The target is a putative quinol monooxygenase from Vitreimonas.

Target sequence: MVWEVLREPHPSKSAHSAAVCLVVRAEARNGAEERVGKLLREFAYQVRNDELGCDSYVVTRLMGADGHFAAHARFVDFTAFRAHGETEHLESLLDRLTPLLASPFSMEIYFEL

Starting nanobody, numbered sequentially along the chain: QVQLVESGGGLVQAGGSLRLSCAVSGRTYLVFFVGWFRQAPGKEREFVAGIGWRDGNTYVADSAKGRFTISRDNAKNSVYLQMDSLKPEDTALYYCAASKKFYVVDPSDTSEYNYWGQGTQVTVSS

Co-folded model of the target and the binder:
């Protein structure tokens, strides 16, 4: 079993100070692989440039599978992560990306130890 | 842009059951969390249960634990609240609400939610 229950720990002061890591996985529908990759790369540049709380945002492609992508991101703290989720450029990405995906994307959220 | 429509309310005797449905439509890909709230006359809106739209993690208020079960059907863009062992105290207008936030810090905080339904009445007679 590789999946894990995603939830924020019950709010605590230490959880709010830790960096937040995000793992997103997306599968492009057949024929949309290049467009999904381009959209994700453009989005990553936008996050890195426009969000001061973003330490890194890296888009990757699954080895041997052109239509499977992952994004790996680190935000300086929970406040920065929340701000990322409220940006207009994220909403714009979701509008453009959704019709190109084979299934809904998955997202896992971690506090850095 | 996101619409929520509740259904399944009604009149039921104490000890009975009801299943509420919340149909989510519009730009459903913006929704990351759905919660059920209820409001009795003269009282504040209170959290009942919530579910993560993508991860399926559930949250149930203490007053509803063991009696109410929340579930989702992503193919139908719907969330369900199965309410068993109903009590007169459960009489209220039940609302579903949806959040655009990737992570809801406090599912019971109404400010976490961006979209609200019109509500469906549940009345439990003694």
């Amino acid at each position: 079993m590789v999946w894990e229950v995603l939830r924020e720990p019950h709010p605590s002061k230490s959880a709010h100070s830790a960096a937040v890591c995000l793992v997103v996985r997306a599968e492009a529908r057949n024929g949309a692989e290049e467009r999904v990759g381009k959209l994700l790369r453009e989005f990553a540049y936008q996050v890195r440039n426009d969000e001061l709380g973003c330490d890194s945002y890296v888009v990757t492609r699954l080895m041997g599978a052109d239509g499977h992508f992952a994004a790996h991101a680190r935000f300086v703290d929970f406040t920065a992560f929340r701000a990322h989720g409220e940006t207009e450029h994220l909403e714009s990405l979701l509008d453009r990306l959704t019709p190109l995906l084979a299934s809904p994307f998955s997202m896992e959220i971690y506090f850095e130890l | 842009q996101v619409q929520l429509v509740e259904s399944g309310g009604g009149l039921v005797q104490a000890g009975g059951s009801l299943r509420l449905s919340c149909a989510v439509s519009g730009r459903t890909y913006l929704v990351f969390f759905v919660g059920w709230f209820r409001q009795a006359p003269g009282k504040e809106r209170e959290f009942v249960a919530g579910i993560g739209w993508r991860d399926g993690n559930t949250y149930v208020a203490d007053s509803a634990k063991g009696r109410f079960t929340i579930s989702r059907d992503n193919a139908k863009n719907s969330v369900y609240l199965q309410m068993d062992s109903l009590k007169p105290e459960d009489t209220a207008l039940y609302y579903c609400a949806a959040s655009k936030k990737f992570y809801v810090v406090d599912p019971s905080d109404t400010s976490e939610y961006n979209y609200w339904g019109q509500g469906t009445q549940v009345t439990v007679s003694s």

All structures and binding effects described here are computed, and none is measured.

What happens when the nanobody takes Y29F+N57V?

It is a poorer predicted binder than the starting design, which remains the running best. In CDR1, Y29 lies against target L94, D95 and T98 and hydrogen-bonds to D95, while N57 in CDR2 rests on target V5. Phenylalanine lacks the hydroxyl for such a bond, but the mutant cannot be placed reliably, so the cause is uncertain.

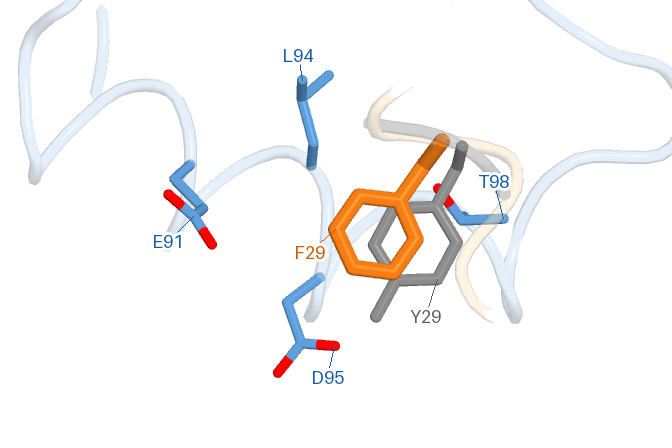
Y29F near target E91, L94, D95 and T98, with the old side chain gray, the new one orange and target residues blue. Each close-up shows one of several predicted models, with close polar atoms joined by dashes; the text goes by what most predictions agree on, which may be fewer bonds.

How does R27V+K101Y fare?

This is a much poorer predicted binder. R27 in CDR1 forms salt bridges with target E91 and D95, which valine cannot make. Tyrosine removes the CDR3 charge of K101 from beside the like-charged target R82. Losing the bridges may outweigh that relief, though there is no trustworthy model of the complex to check.

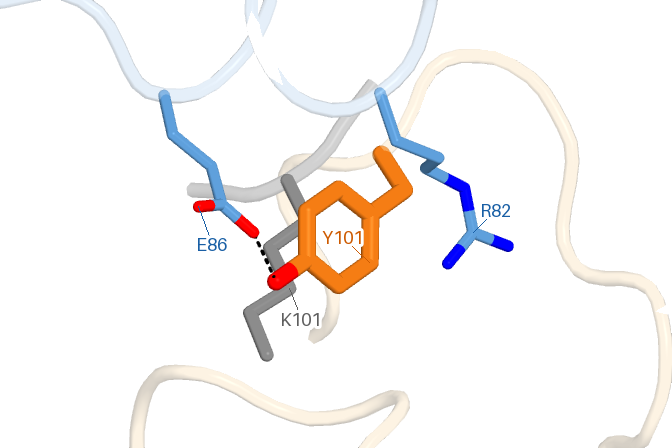
K101Y beside target R82 and E86.

What comes of R54K+E112D, which keeps both charges?

The result is a poorer predicted binder. In CDR2, R54 rests on target F105 and hydrogen-bonds to its backbone, whereas lysine keeps only the side-chain contact. D112 in CDR3 retains the salt bridge to target R82. The nanobody shifts and its K101 pairs with target E86, leaving no clear single cause.

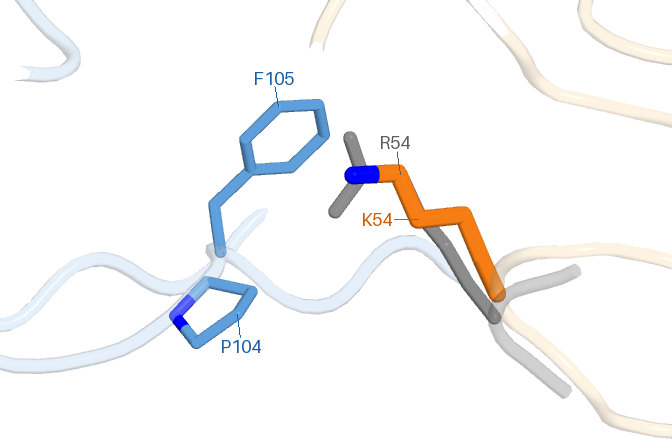
R54K beside target P104 and F105.

And R54N on its own?

It is a better predicted binder and becomes the running best. The shorter asparagine gives up the hydrogen bond and only grazes target F105, so that bond appears dispensable. The nanobody settles differently, bringing its Y59 and P107 against target W3. The gain may come from this repositioning more than from any contact of N54.

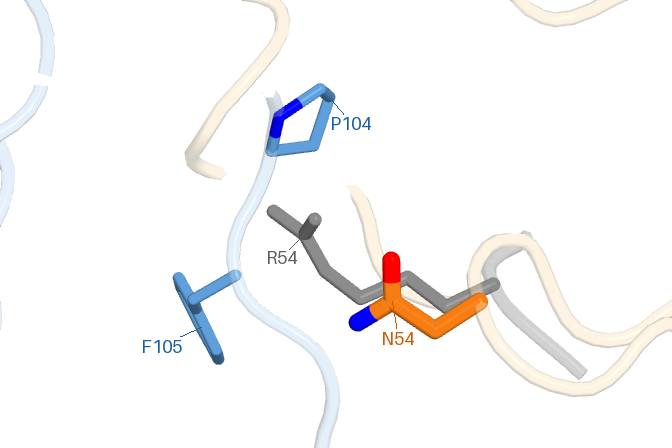
R54N beside target P104 and F105.

What does adding Y29H+K101R do?

The pair gives a better predicted binder and is carried forward with R54N. Histidine, a ring that can still donate a hydrogen bond, preserves tyrosine's contacts with target L94, D95 and T98. R101 still lies against target R82 but also forms a salt bridge with E86. As the pose moves, the backbone of nanobody Y103 bonds to target R82 and the W3 contacts disappear. The round cannot apportion credit between the mutations.

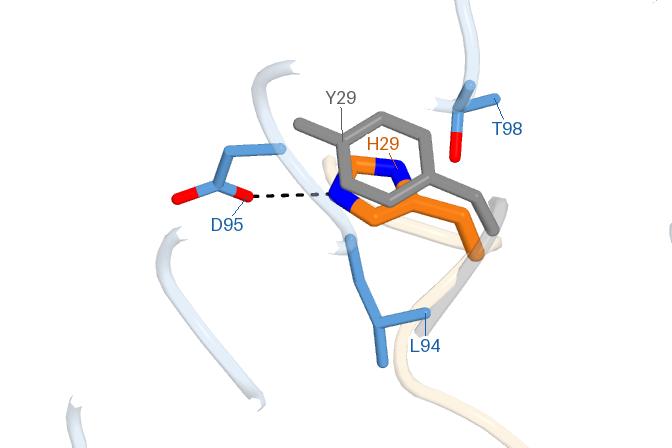
Y29H among target L94, D95 and T98.

How does the CDR3 pair Y103L+V104I compare?

It is a poorer predicted binder than the running best. Y103 touches target P11 and F78, hydrogen-bonds to the E8 backbone, and bonds to R82 through its own backbone. Leucine keeps only F78. Nanobody position 104 makes no lasting contact with either side chain, so the missing tyrosine is the likelier explanation.

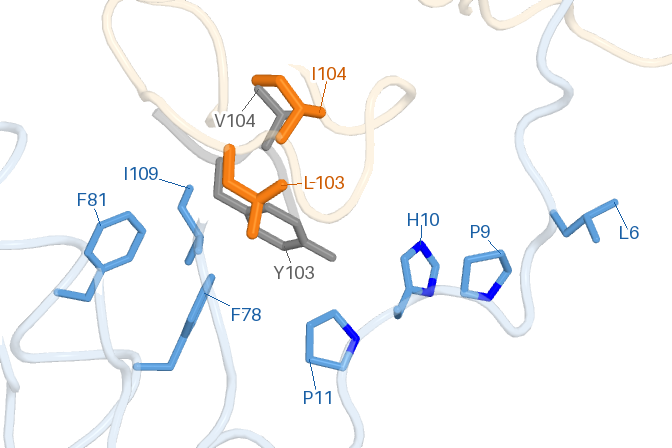
Y103L+V104I near target P11, F78, F81 and I109.

What about N57L in CDR2?

This is about as good a predicted binder, and the running best stands. Asparagine brushes target V5 and R7, while leucine, in a shifted pose, brushes W3. A position this peripheral seems to gain little from a hydrophobic side chain.

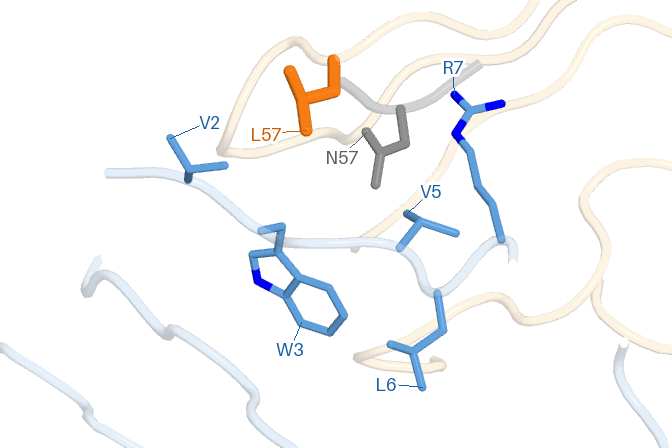
N57L near target W3, V5 and R7.

Where does W53R+F102L lead?

It yields a better predicted binder, the new running best. In CDR2, W53 has no stable contact, and arginine just reaches target P104 and F105. In CDR3, leucine meets the same target residues as phenylalanine: F81, G85, L90 and M107. This largely nonpolar patch evidently does not need a ring. The pose adjusts, nanobody Y103 gains target I109, and nanobody R101 loses its bridge to E86. A snugger CDR3 fit is plausible, but neither mutation is tested alone.

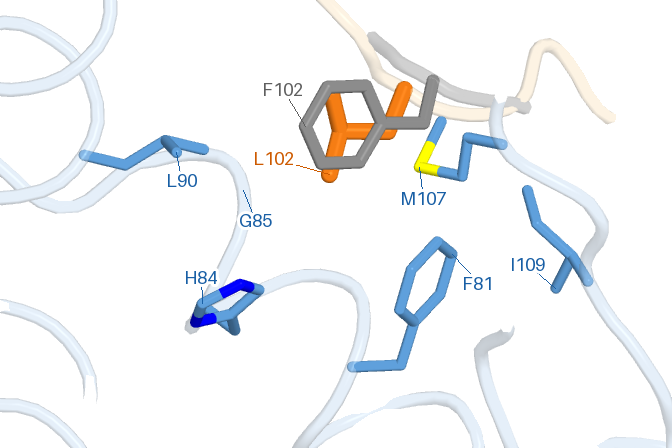
F102L among target F81, G85, L90 and M107.

What is the effect of F32S+D106Y?

The nanobody is a far poorer predicted binder. F32 in CDR1 covers target L94 and F105, and D106 in CDR3 rests on target L6. Neither replacement holds a contact. The pose changes, breaking the backbone bond from nanobody Y103 to target R82, although the bridge to target E86 returns. Serine is probably too small and polar to replace the ring, but D106Y may contribute.

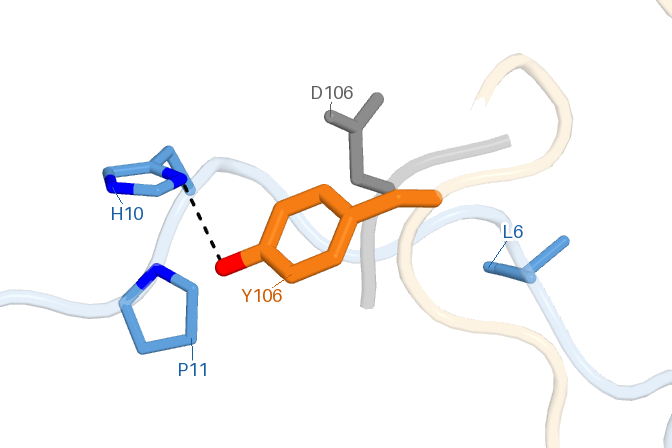
D106Y near target L6, H10 and P11.

Does R53H make a difference?

Hardly any: it is a comparable predicted binder and is not kept. Histidine loses arginine's light touch on target P104 and F105, suggesting that this contact is worth little.

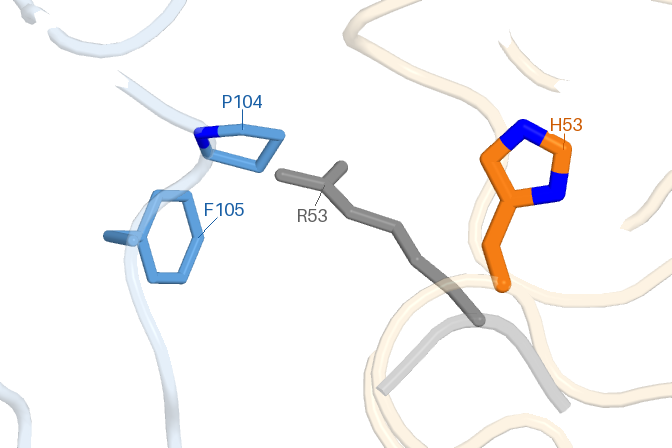
R53H near target P104 and F105.

What follows from R53S+D106E?

As a predicted binder, this is level with the running best, which stays. Serine has no lasting contact, again suggesting that arginine is unnecessary at nanobody position 53. The longer acid at 106 trades target L6 for H10, lying against it and forming a hydrogen bond, in what looks like an even exchange.

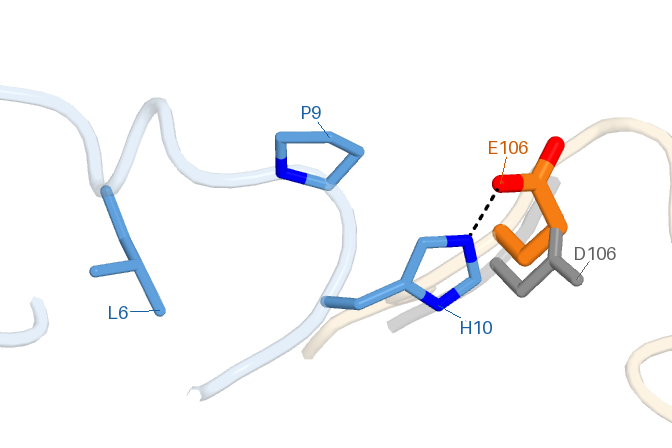
D106E near target L6, P9 and H10.

How does the design respond to R53P+Y103R?

It becomes a much poorer predicted binder. In the running best, Y103 sits against target F78, F81 and I109. Arginine keeps F81 and the backbone bond to R82, but leaves F78 and I109 for target E8 and the P9 backbone. P53 meets target W3, E4 and V5 in the altered pose. A charge likely suits the hydrophobic patch badly, and proline may also reshape CDR2.

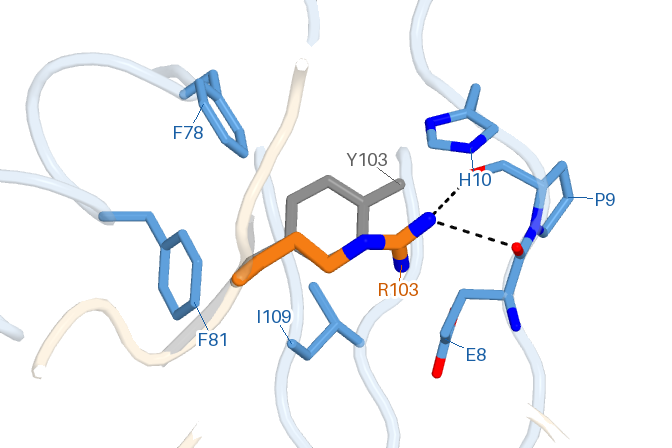
Y103R among target E8, P9, F78, F81 and I109.

What does Y103I do alone?

It makes a poorer predicted binder. Isoleucine retains target F78, F81 and I109 and the backbone bond to R82, and nanobody R101 regains target E86 as the pose shifts. The contacts therefore do not explain the decline. Taken with the leucine and arginine rounds, it suggests that a broad aromatic ring fits this site best.

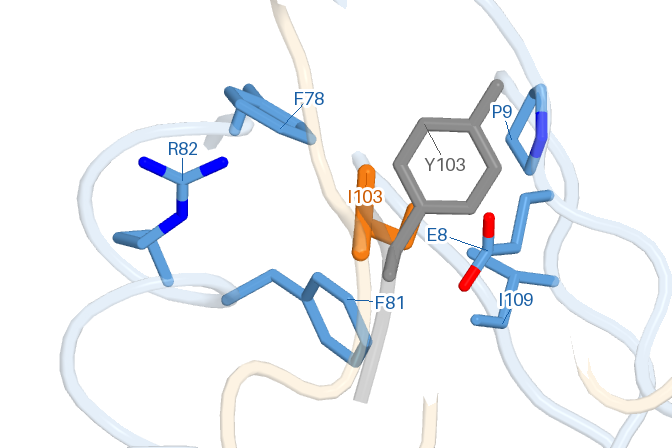
Y103I among target F78, F81, R82 and I109.

How does F32I+S108T turn out?

A far poorer predicted binder results. Isoleucine loses target L94 and F105 and only skims W3, while CDR3 position 108 stays out of steady contact. The nanobody moves, its K100 leaning on target E91 and its R101 pairing with E86, but its Y103 loses the bond to R82. Together with the serine round, this implies that position 32 needs phenylalanine's shape as well as its hydrophobicity.

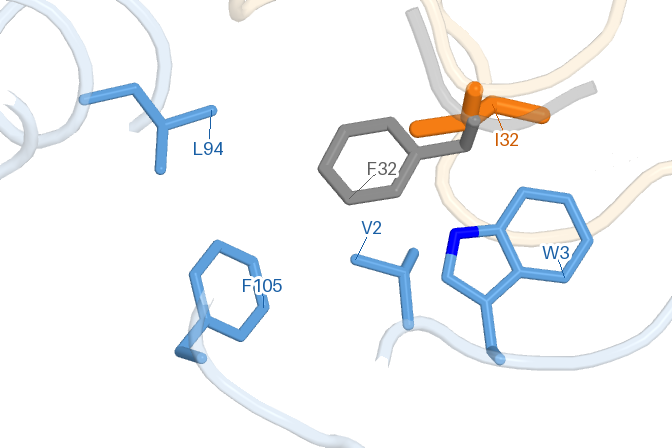
F32I near target W3, L94 and F105.

What happens with N54L+E112R?

This variant is a markedly poorer predicted binder. Leucine sits more firmly on target F105 and M107 than asparagine does. However, E112, which lightly touches target R82, becomes a positive charge beside it. Nanobody R101 and Y103 lose their hold on R82, though R101 bridges to target E86. Repulsion is a reasonable explanation, but leucine's part cannot be separated.

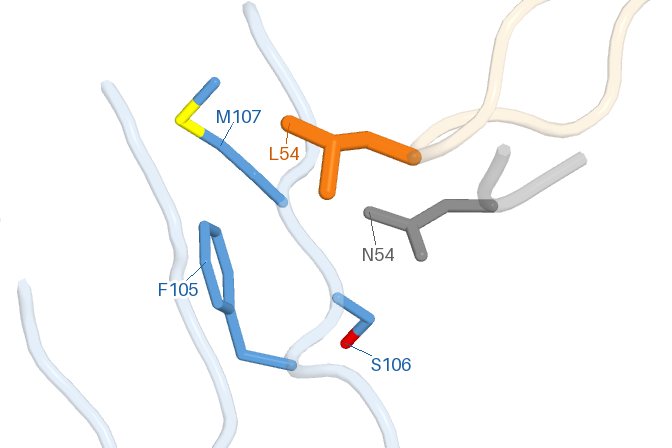
N54L beside target F105, S106 and M107.

And what of K100Q+L102Q in CDR3?

It is a poorer predicted binder, leaving the running best unchanged. Neutral Q100 loses lysine's salt bridge with target E91. Polar Q102 keeps target G85 and M107 but no longer meets F81 or L90. Either loss could account for the result.

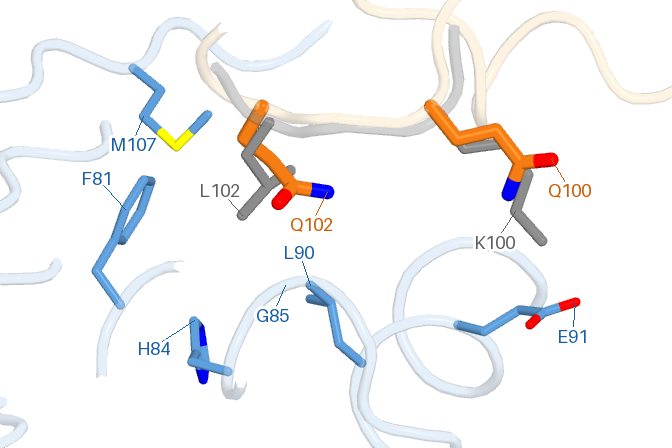
K100Q+L102Q near target F81, G85, L90, E91 and M107.

Which design comes out best overall?

The nanobody carrying Y29H+W53R+R54N+K101R+F102L does. It is a far better predicted binder than the start, and its interface is modelled with confidence.

Final sequence: QVQLVESGGGLVQAGGSLRLSCAVSGRTHLVFFVGWFRQAPGKEREFVAGIGRNDGNTYVADSAKGRFTISRDNAKNSVYLQMDSLKPEDTALYYCAASKRLYVVDPSDTSEYNYWGQGTQVTVSS

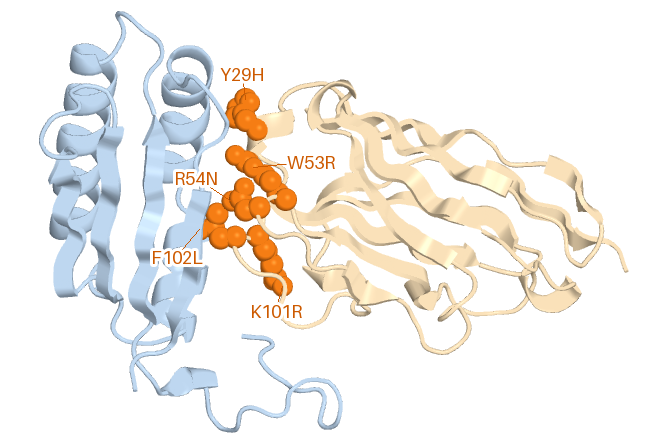
The whole final complex, with the target pale blue, the nanobody pale orange and side chains that differ from the start as orange spheres.

What does this target want from a binder?

The predictions favor covering its hydrophobic surface with well-fitted side chains. On the nanobody, that means phenylalanine at 32 against target L94 and F105, a nonpolar residue such as leucine at 102 against target F81, L90 and M107, and tyrosine at 103 against target F78, F81 and I109. Nanobody L30 and V105 extend this cover over target L94 and F78, though neither is varied.

Around that core, the models favor positive nanobody residues at 27 and 100 facing target E91 and D95, and a hydrogen-bonding ring at 29 beside target D95. Asparagine is preferred to arginine at nanobody position 54. Position 53 accepts arginine, histidine or serine, 57 accepts asparagine or leucine, and 106 accepts either acid.

The predictions argue against replacing the nanobody's rings at 32 and 103, making 102 polar, neutralizing 27 or 100, or putting a positive charge at 112 near target R82, although most of this evidence comes from paired mutations. They also caution against judging a design by one attractive contact: the salt bridge from nanobody R101 to target E86 appears in several poorer predicted binders and is absent from the best.